The site on this NERD domain-containing protein mixes oily and charged chemistry. Aliphatic and aromatic side chains from strands, loops and a helical segment lie among lysines and glutamates. A binder must cover the nonpolar surface without stranding those charges, and here the candidate was a nanobody. All complexes were modeled, and every binding outcome is a prediction drawn from them, not a measurement.

Target: MNKGEAKFVNDLRKFLDRNKNLLGGIDIFLLRNLSRKGIGFFIGSGFYPDFIIWVKNGNTQNMIFIDPKGIRNLGNFNDDKIQLCVSGIKEIENKVNEELERKGEPVSLTLDAFIISVSSYDDIRNTFGEGRHTKEEFEKHNILFQEDETYIKKIFEKAGVI

Starting nanobody: QVQLVESGGGSVQAGGSLRLSCAASGSTVIIFNMGWFRQAPGKEREGVAALNLFRGTPYYANSVKGRFTVSLDNAKNTVYLQMNSLKPEDTALYYCAASLLPVEDFRRESYYQYWGQGTQVTVSA

Co-folded model of the target and the binder:
């Protein structure tokens, strides 16, 4: 497990410990992709996250896909991986919920996806795309920076868990 | 929507082998588990094997451990069930199933939203 992945796991654990009372009564699981052979049907996306945060609260489930490898190799915001995180995952969410409803399942599901940059905002802002992007522009694209002490909280807020 | 099509069924002598295929097609969705179920005449359908597609973890019923192997061909969206050392009691209609959610118990049919039509496996003594 590389440093960025290890830091993500540690940051998540600290967040859960600090927020036990707020998160009491819900089940939170961290699923790690331990097999390079096992791949879900993320058809046409090229998105292979290392982690899923799976939240169960009654009939509500949230699945949060985390790619902690960052954006170093993703030229600009039009990259297919980034577009999946921004909008594609919500199209899949709609289709999955339609099928769950059609099959009579009592589950309401959300899907969210985030890319976590190990590189600082300052390191990235002038080399990514046409440069000079604001931190807010990255966050609108579900790209978060590990240097931001609140990035785990932002994940949970944007996914609607808190 | 997801469609599942099984193939590879047939008749074989005891001790023989068969490989079942389950090809998945349809609109863009996430599938977390693929399972194999079987139903012998006069019996309830039972879970045989499953594969968690995200983690790659296989699961097997005790009656088939060491004889059956589940695998994935991701490029073809196809899961296989390799059945070796077949016995007459393996005779059944074999179904492929898929789940849209992580499953806690691979044998529980209620976790699977999509089902194939089934393929017959007959093992003669």
């Amino acid at each position: 497990m590389n440093k960025g992945e290890a830091k993500f796991v540690n940051d998540l654990r600290k967040f859960l410990d600090r927020n036990k009372n707020l998160l009491g009564g819900i089940d939170i699981f961290l699923l790690r992709n331990l097999s390079r052979k096992g791949i879900g049907f993320f058809i046409g996306s090229g998105f292979y996250p290392d982690f899923i945060i799976w939240v169960k609260n009654g009939n509500t489930q949230n699945m949060i896909f985390i790619d902690p490898k960052g954006i170093r190799n993703l030229g600009n915001f039009n990259d297919d991986k980034i577009q999946l995180c921004v909008s594609g995952i919500k199209e899949i969410e709609n289709k999955v919920n339609e099928e769950l409803e059609r099959k009579g399942e009592p589950v309401s599901l959300t899907l969210d996806a985030f890319i976590i940059s190990v590189s600082s905002y300052d390191d990235i802002r002038n080399t990514f795309g046409e440069g000079r992007h604001t931190k807010e522009e990255f966050e609108k694209h579900n790209i978060l920076f590990q240097e931001d002490e609140t990035y785990i909280k932002k994940i949970f807020e944007k996914a609607g868990v808190i | 929507q997801v469609q599942l099509v099984e193939s590879g069924g047939g008749s074989v002598q005891a001790g023989g082998s068969l490989r079942l295929s389950c090809a998945a097609s349809g609109s863009t969705v996430i599938i977390f588990n693929m399972g194999w179920f079987r139903q012998a005449p006069g019996k309830e359908r039972e879970g045989v094997a499953a594969l968690n597609l995200f983690r790659g973890t296989p699961y097997y019923a005790n009656s088939v451990k060491g004889r059956f192997t589940v695998s994935l061909d991701n490029a073809k969206n196809t899961v296989y069930l390799q059945m070796n050392s077949l016995k007459p009691e393996d005779t059944a209609l074999y179904y492929c199933a898929a789940s849209l959610l992580p499953v806690e118990d691979f044998r529980r049919e209620s976790y699977y939203q999509y089902w194939g039509q089934g393929t017959q496996v007959t093992v003669s003594a």

Numbering runs sequentially along each chain rather than by an antibody scheme. Each round mutated the reference, the best nanobody so far, and was compared with it.

## Round 1

Changing L to Y at position 53 and P to T at position 102 gave a predicted loss. In CDR2, L53 had rested against target F41, its backbone hydrogen-bonded to target I39 and G40. In CDR3, P102 had covered target W54 and M63. The mutant could not be placed reliably, leaving the cause open.

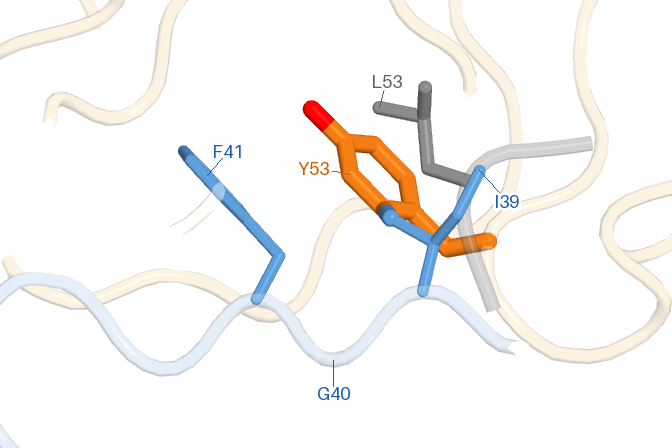
L to Y at position 53 near target I39, G40 and F41, with the old side chain gray, the new one orange and target residues blue. Dashes in these pictures mark polar contacts in a single prediction; only those that persist from model to model count as bonds in the text.

## Round 2

A predicted loss followed I to Y at position 31 and Q to S at position 113. CDR1's I31 had touched target F41, while CDR3's Q113 had lain along target L100, K103 and E105, hydrogen-bonding to the K103 backbone. Serine may be too short for that bond, but no dependable pose emerged.

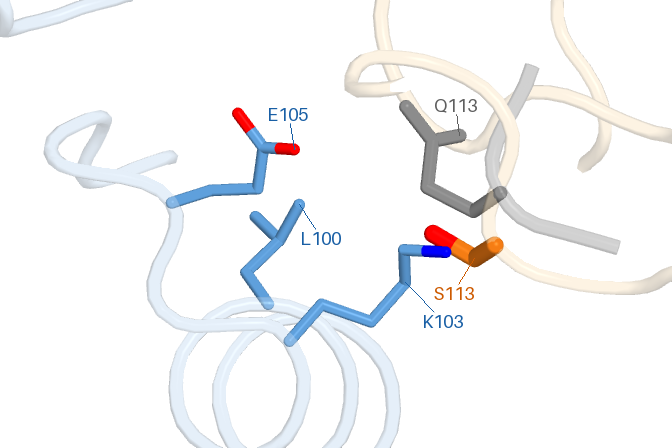
Q to S at position 113, with target L100, K103 and E105.

## Round 3

R to N at position 55, with Q to E at position 113, produced a predicted loss. CDR2 position 55 made only glancing contact either way. The pose shifted, and E113 gave up the backbone hydrogen bond and sat near target E99, suggesting repulsion between carboxylates.

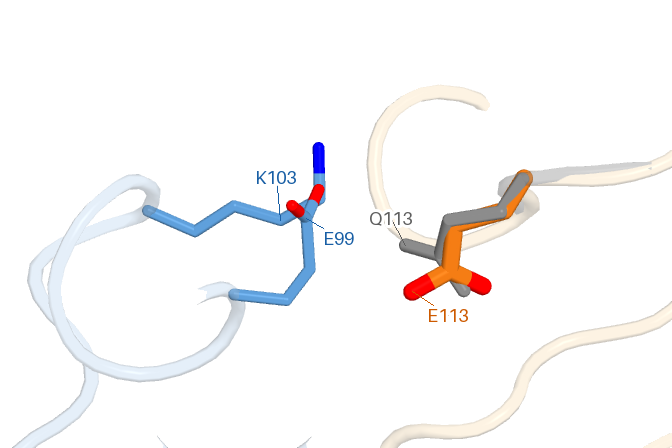
Q to E at position 113 near target E99 and K103, with the old binder overlaid on the new pose.

## Round 4

The predicted loss was large for L to I at position 53 and P to S at position 102. No trustworthy complex formed. Isoleucine branches closer to the backbone than leucine, and serine lacks proline's nonpolar ring, so either could have disturbed the fit.

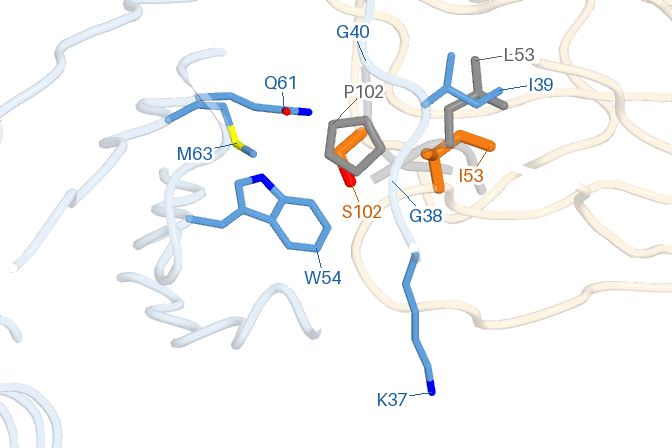
L to I at position 53 and P to S at position 102, with target I39, G40, W54 and M63.

## Round 5

I to L at position 30 and F to S at position 54 led to a predicted loss. In CDR1, L30 kept target F65 but exchanged F42 and I92 for L111. In CDR2, S54 made a backbone hydrogen bond with target L34, probably poor compensation for the ring that had met target N33, P49 and I52.

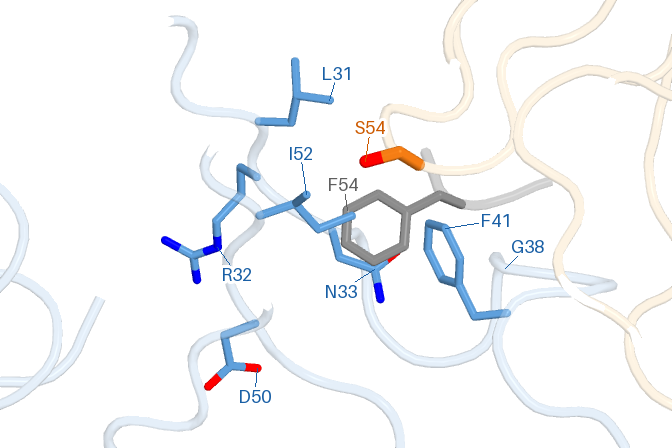
F to S at position 54, with target residues including R32, N33 and I52.

## Round 6

R to T at position 55 and Q to H at position 113 gave a predicted gain. T55 remained peripheral. H113 preserved the contacts with target L100 and K103, including the backbone hydrogen bond, and added a hydrogen bond to target E105. That bond plausibly helped, though neither mutation was tested alone. Both were carried into the new reference.

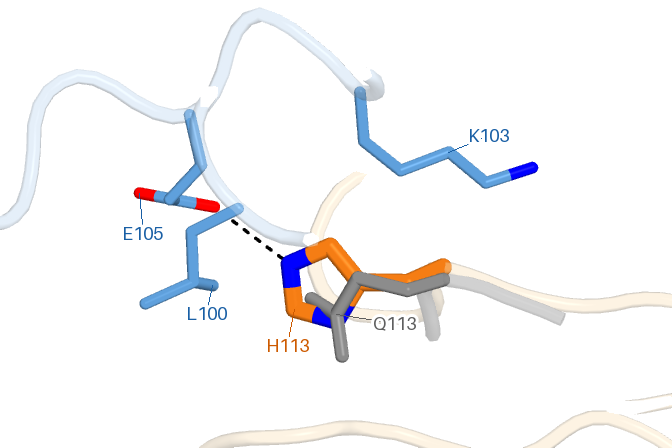
Q to H at position 113, with target L100, K103 and E105.

## Round 7

Replacing I with T at position 31 and H with Y at position 113 brought a large predicted loss. T31 only grazed target F41. Y113 still lay against target L100, K103 and E105 but lost histidine's hydrogen bonds, suggesting that covering this patch was not enough.

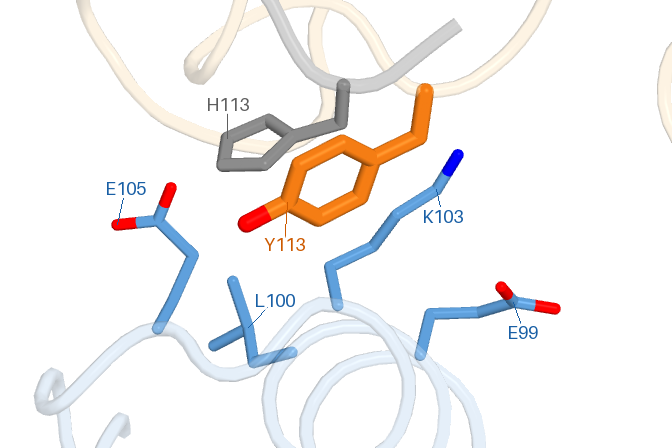
H to Y at position 113, with target E99, L100, K103 and E105.

## Round 8

L to V at position 100 and Y to N at position 114, both in CDR3, yielded a predicted loss. The binder's L100 had touched target E99 and L100, whereas valine met V96. Y114 had hydrogen-bonded to target E99 and leaned on K103, but the shorter asparagine held no lasting contact.

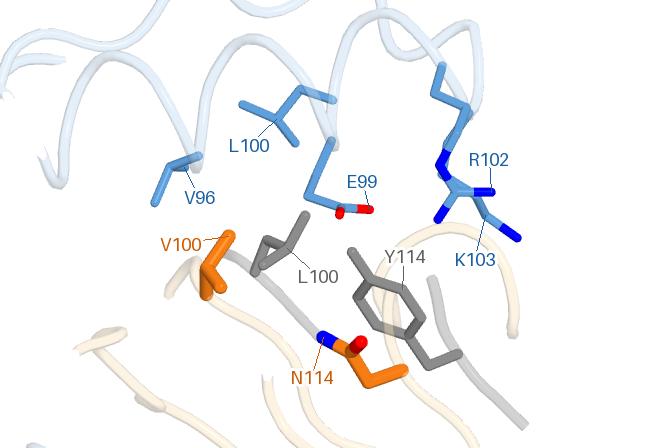
L to V at position 100 and Y to N at position 114, with target V96, E99, L100 and K103.

## Round 9

A large predicted loss came with F to E at position 32 and P to G at position 102. CDR1's F32 had sat against target I52, M63 and F65, where burying a carboxylate should be costly. With the mutant's placement uncertain, this remains an inference.

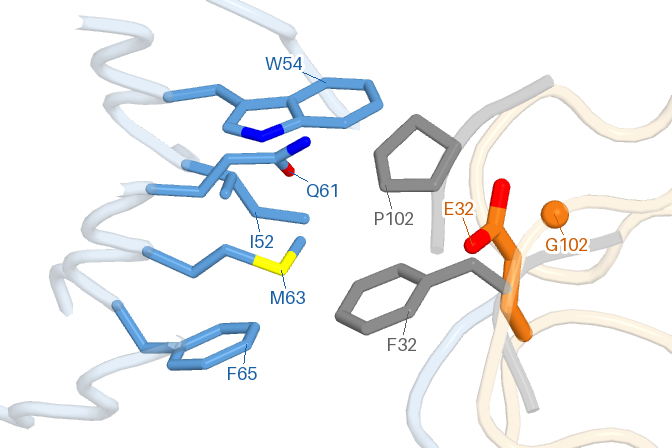
F to E at position 32 and P to G at position 102, with target I52, W54, M63 and F65.

## Round 10

F to M at position 32 and F to W at position 106 produced a predicted gain. M32 kept target I52 and M63 but no longer reached F65. CDR3 position 106 had no persistent target contact before or after. Flexible methionine may fit more easily, but the contacts do not explain the gain. This pair joined the reference.

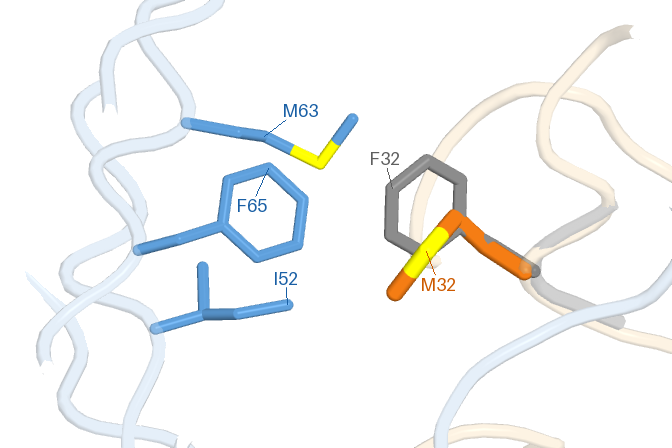
F to M at position 32, with target I52, M63 and F65.

## Round 11

For F to W at position 54 and P to D at position 102, the predicted loss was large. In this reference, F54 nestled among target residues including L31, I39, F51 and I52, and P102 met target L31, W54 and M63. Extra bulk or buried charge could have interfered, but the model offered no reliable pose.

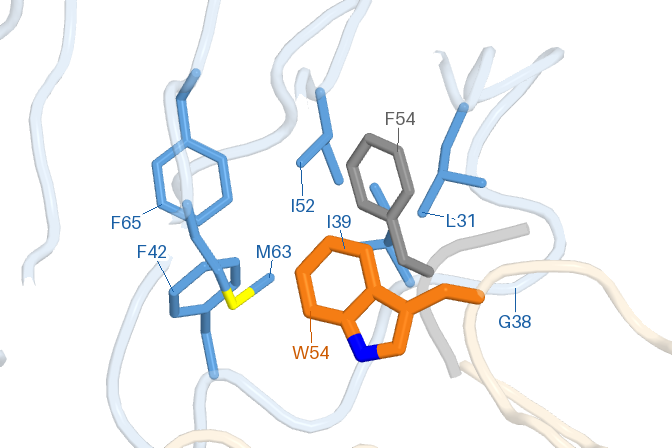
F to W at position 54, with target residues including L31, I39 and I52.

## Round 12

V to S at position 29 and F to Y at position 54 left predicted binding about unchanged. CDR1's V29 had touched target K95 and V96, and serine let them go. The pose shifted, and binder I30 took over those contacts while leaving target I43, F65 and I92. Y54 kept target L31, I39 and I52 and added M63. The exchanges apparently balanced, and the reference stayed.

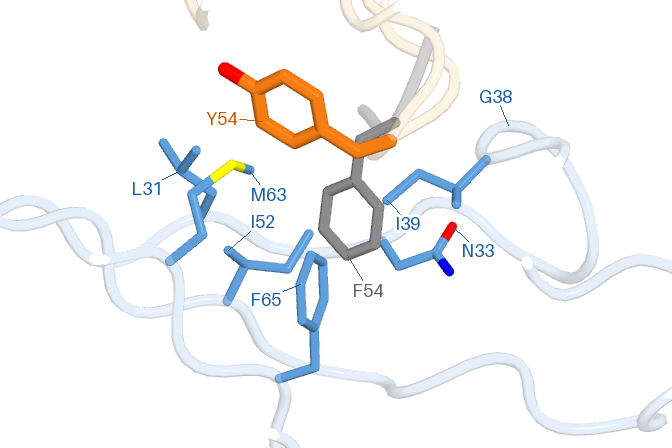
F to Y at position 54, with target L31, I39, I52 and M63.

## Round 13

V to L at position 29 and L to F at position 101 resulted in a large predicted loss. L29 retained target K95 and V96. In CDR3, F101 kept target L100, V107 and L109 but traded E105 for Q61. Elsewhere, binder L53 lost target F41, so the ring may have displaced other parts of the interface.

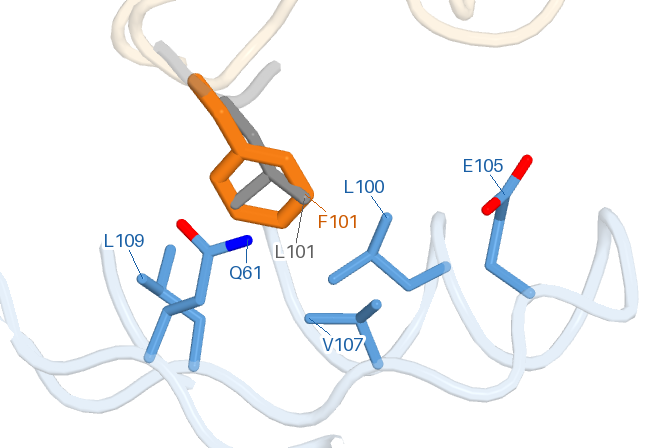
L to F at position 101, with target Q61, L100, E105, V107 and L109.

## Round 14

T to Y at position 55 and L to D at position 100 also gave a large predicted loss. T55 had come to rest against target L31, and binder L100 against target E99 and L100. Tyrosine might crowd its site and aspartate might repel E99, though no convincing complex was obtained.

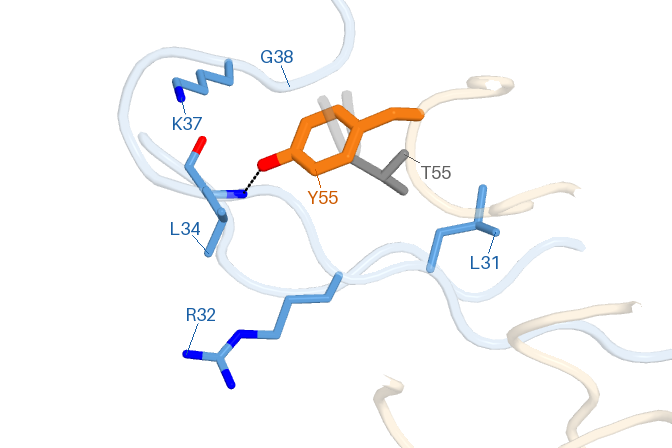
T to Y at position 55, with target L31, R32 and L34.

## Round 15

A large predicted loss accompanied M to V at position 34 and L to F at position 101. CDR1's M34 had reached target F41, which valine merely brushed. F101 again swapped target E105 for Q61. Its presence in both this round and round 13 cast suspicion on it, without isolating its effect.

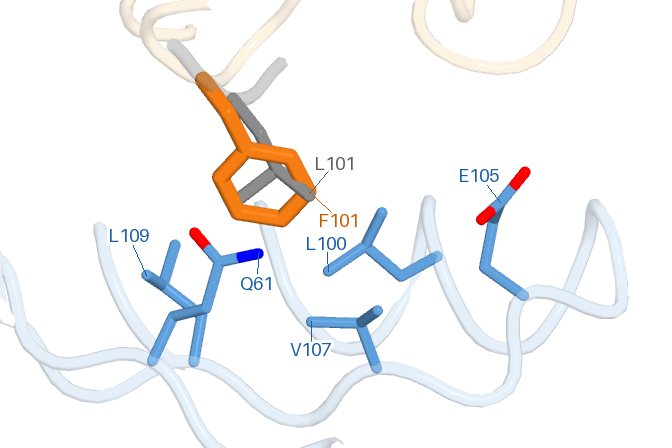
L to F at position 101, with target residues including Q61, E105 and V107.

## Round 16

T to K at position 28 and P to G at position 102 gave a predicted loss. CDR1's T28 had scarcely met the target, and lysine found target I43. Glycine, however, surrendered most of proline's contact with target L31, W54 and M63, and probably loosened the loop.

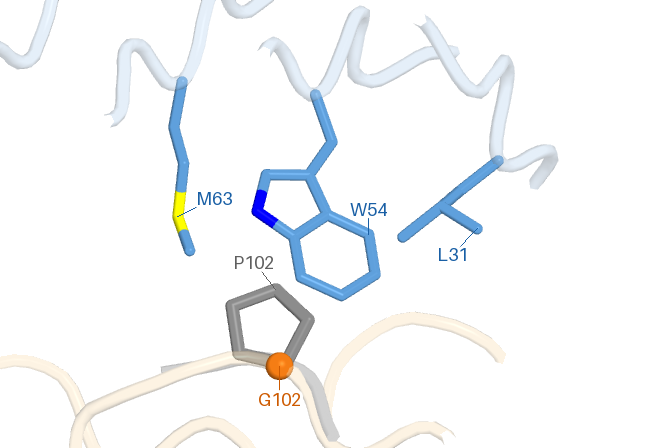
P to G at position 102, with target L31, W54 and M63.

## Round 17

With L to G at position 53 and Y to D at position 114 came a large predicted loss. G53 made a backbone hydrogen bond with target I39 but had no side chain for F41. D114 formed a salt bridge with target K103 and lost the hydrogen bond to E99. These polar contacts seemingly could not replace what was removed.

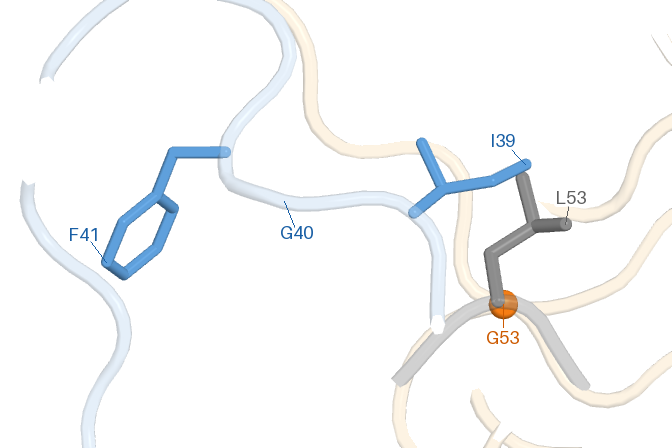
L to G at position 53, with target I39, G40 and F41.

## Round 18

I to W at position 30 and I to W at position 31 made little predicted difference. W30 kept target F65 and I92, lost I43, and spread onto F41, M63, V96 and L111. W31 relinquished target F41 and F42, and binder V29 lost target K95 and V96. These changes may have cancelled, and neither mutation was kept.

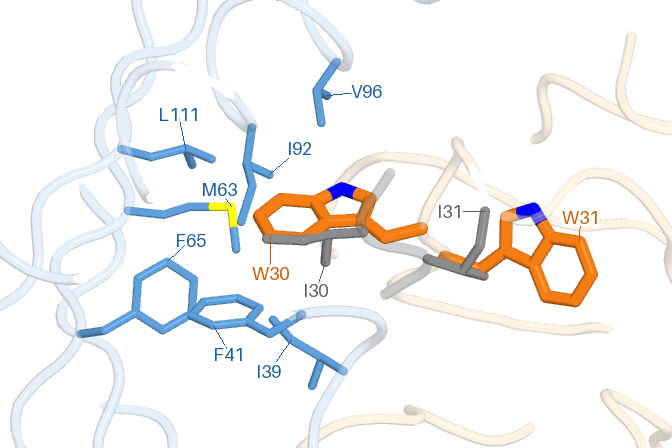
I to W at positions 30 and 31, with target residues including F41, M63, F65 and I92.

## What the predictions favor

The best design was the reference from round 10, carrying M32, T55, W106 and H113. It showed a large predicted gain over the start, with moderate confidence in its interface.

Final nanobody: QVQLVESGGGSVQAGGSLRLSCAASGSTVIIMNMGWFRQAPGKEREGVAALNLFTGTPYYANSVKGRFTVSLDNAKNTVYLQMNSLKPEDTALYYCAASLLPVEDWRRESYYHYWGQGTQVTVSA

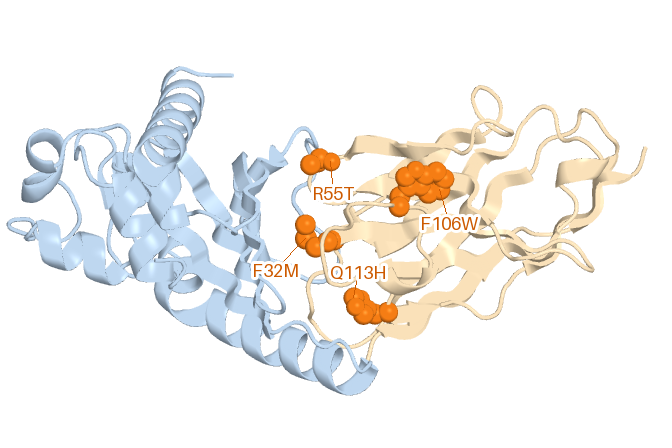
The final complex, with the target pale blue, the binder pale orange and side chains differing from the start as orange spheres.

Because mutations came in pairs, preferences at single positions remain inferences. The predictions favor a largely nonpolar binding surface. Binder I31, M34 and L53 gathered around target F41, while I30 and M32 covered the patch containing target I52, M63, F65 and I92. Binder position 54 suited phenylalanine and tolerated tyrosine. In CDR3, the predictions favor leucines at 100 and 101 against the target's helix and neighboring V107 and L109, and proline at 102 over target W54 and M63.

At the charged rim, they favor side chains that reach a polar partner: binder H113 to target E105 and the K103 backbone, Y114 to target E99, and E104, never varied, to target K56. They disfavor carboxylates on the nonpolar patches or near target E99, shortened side chains at binder positions 34, 53, 54 and 114, phenylalanine at 101, and every tested replacement of P102.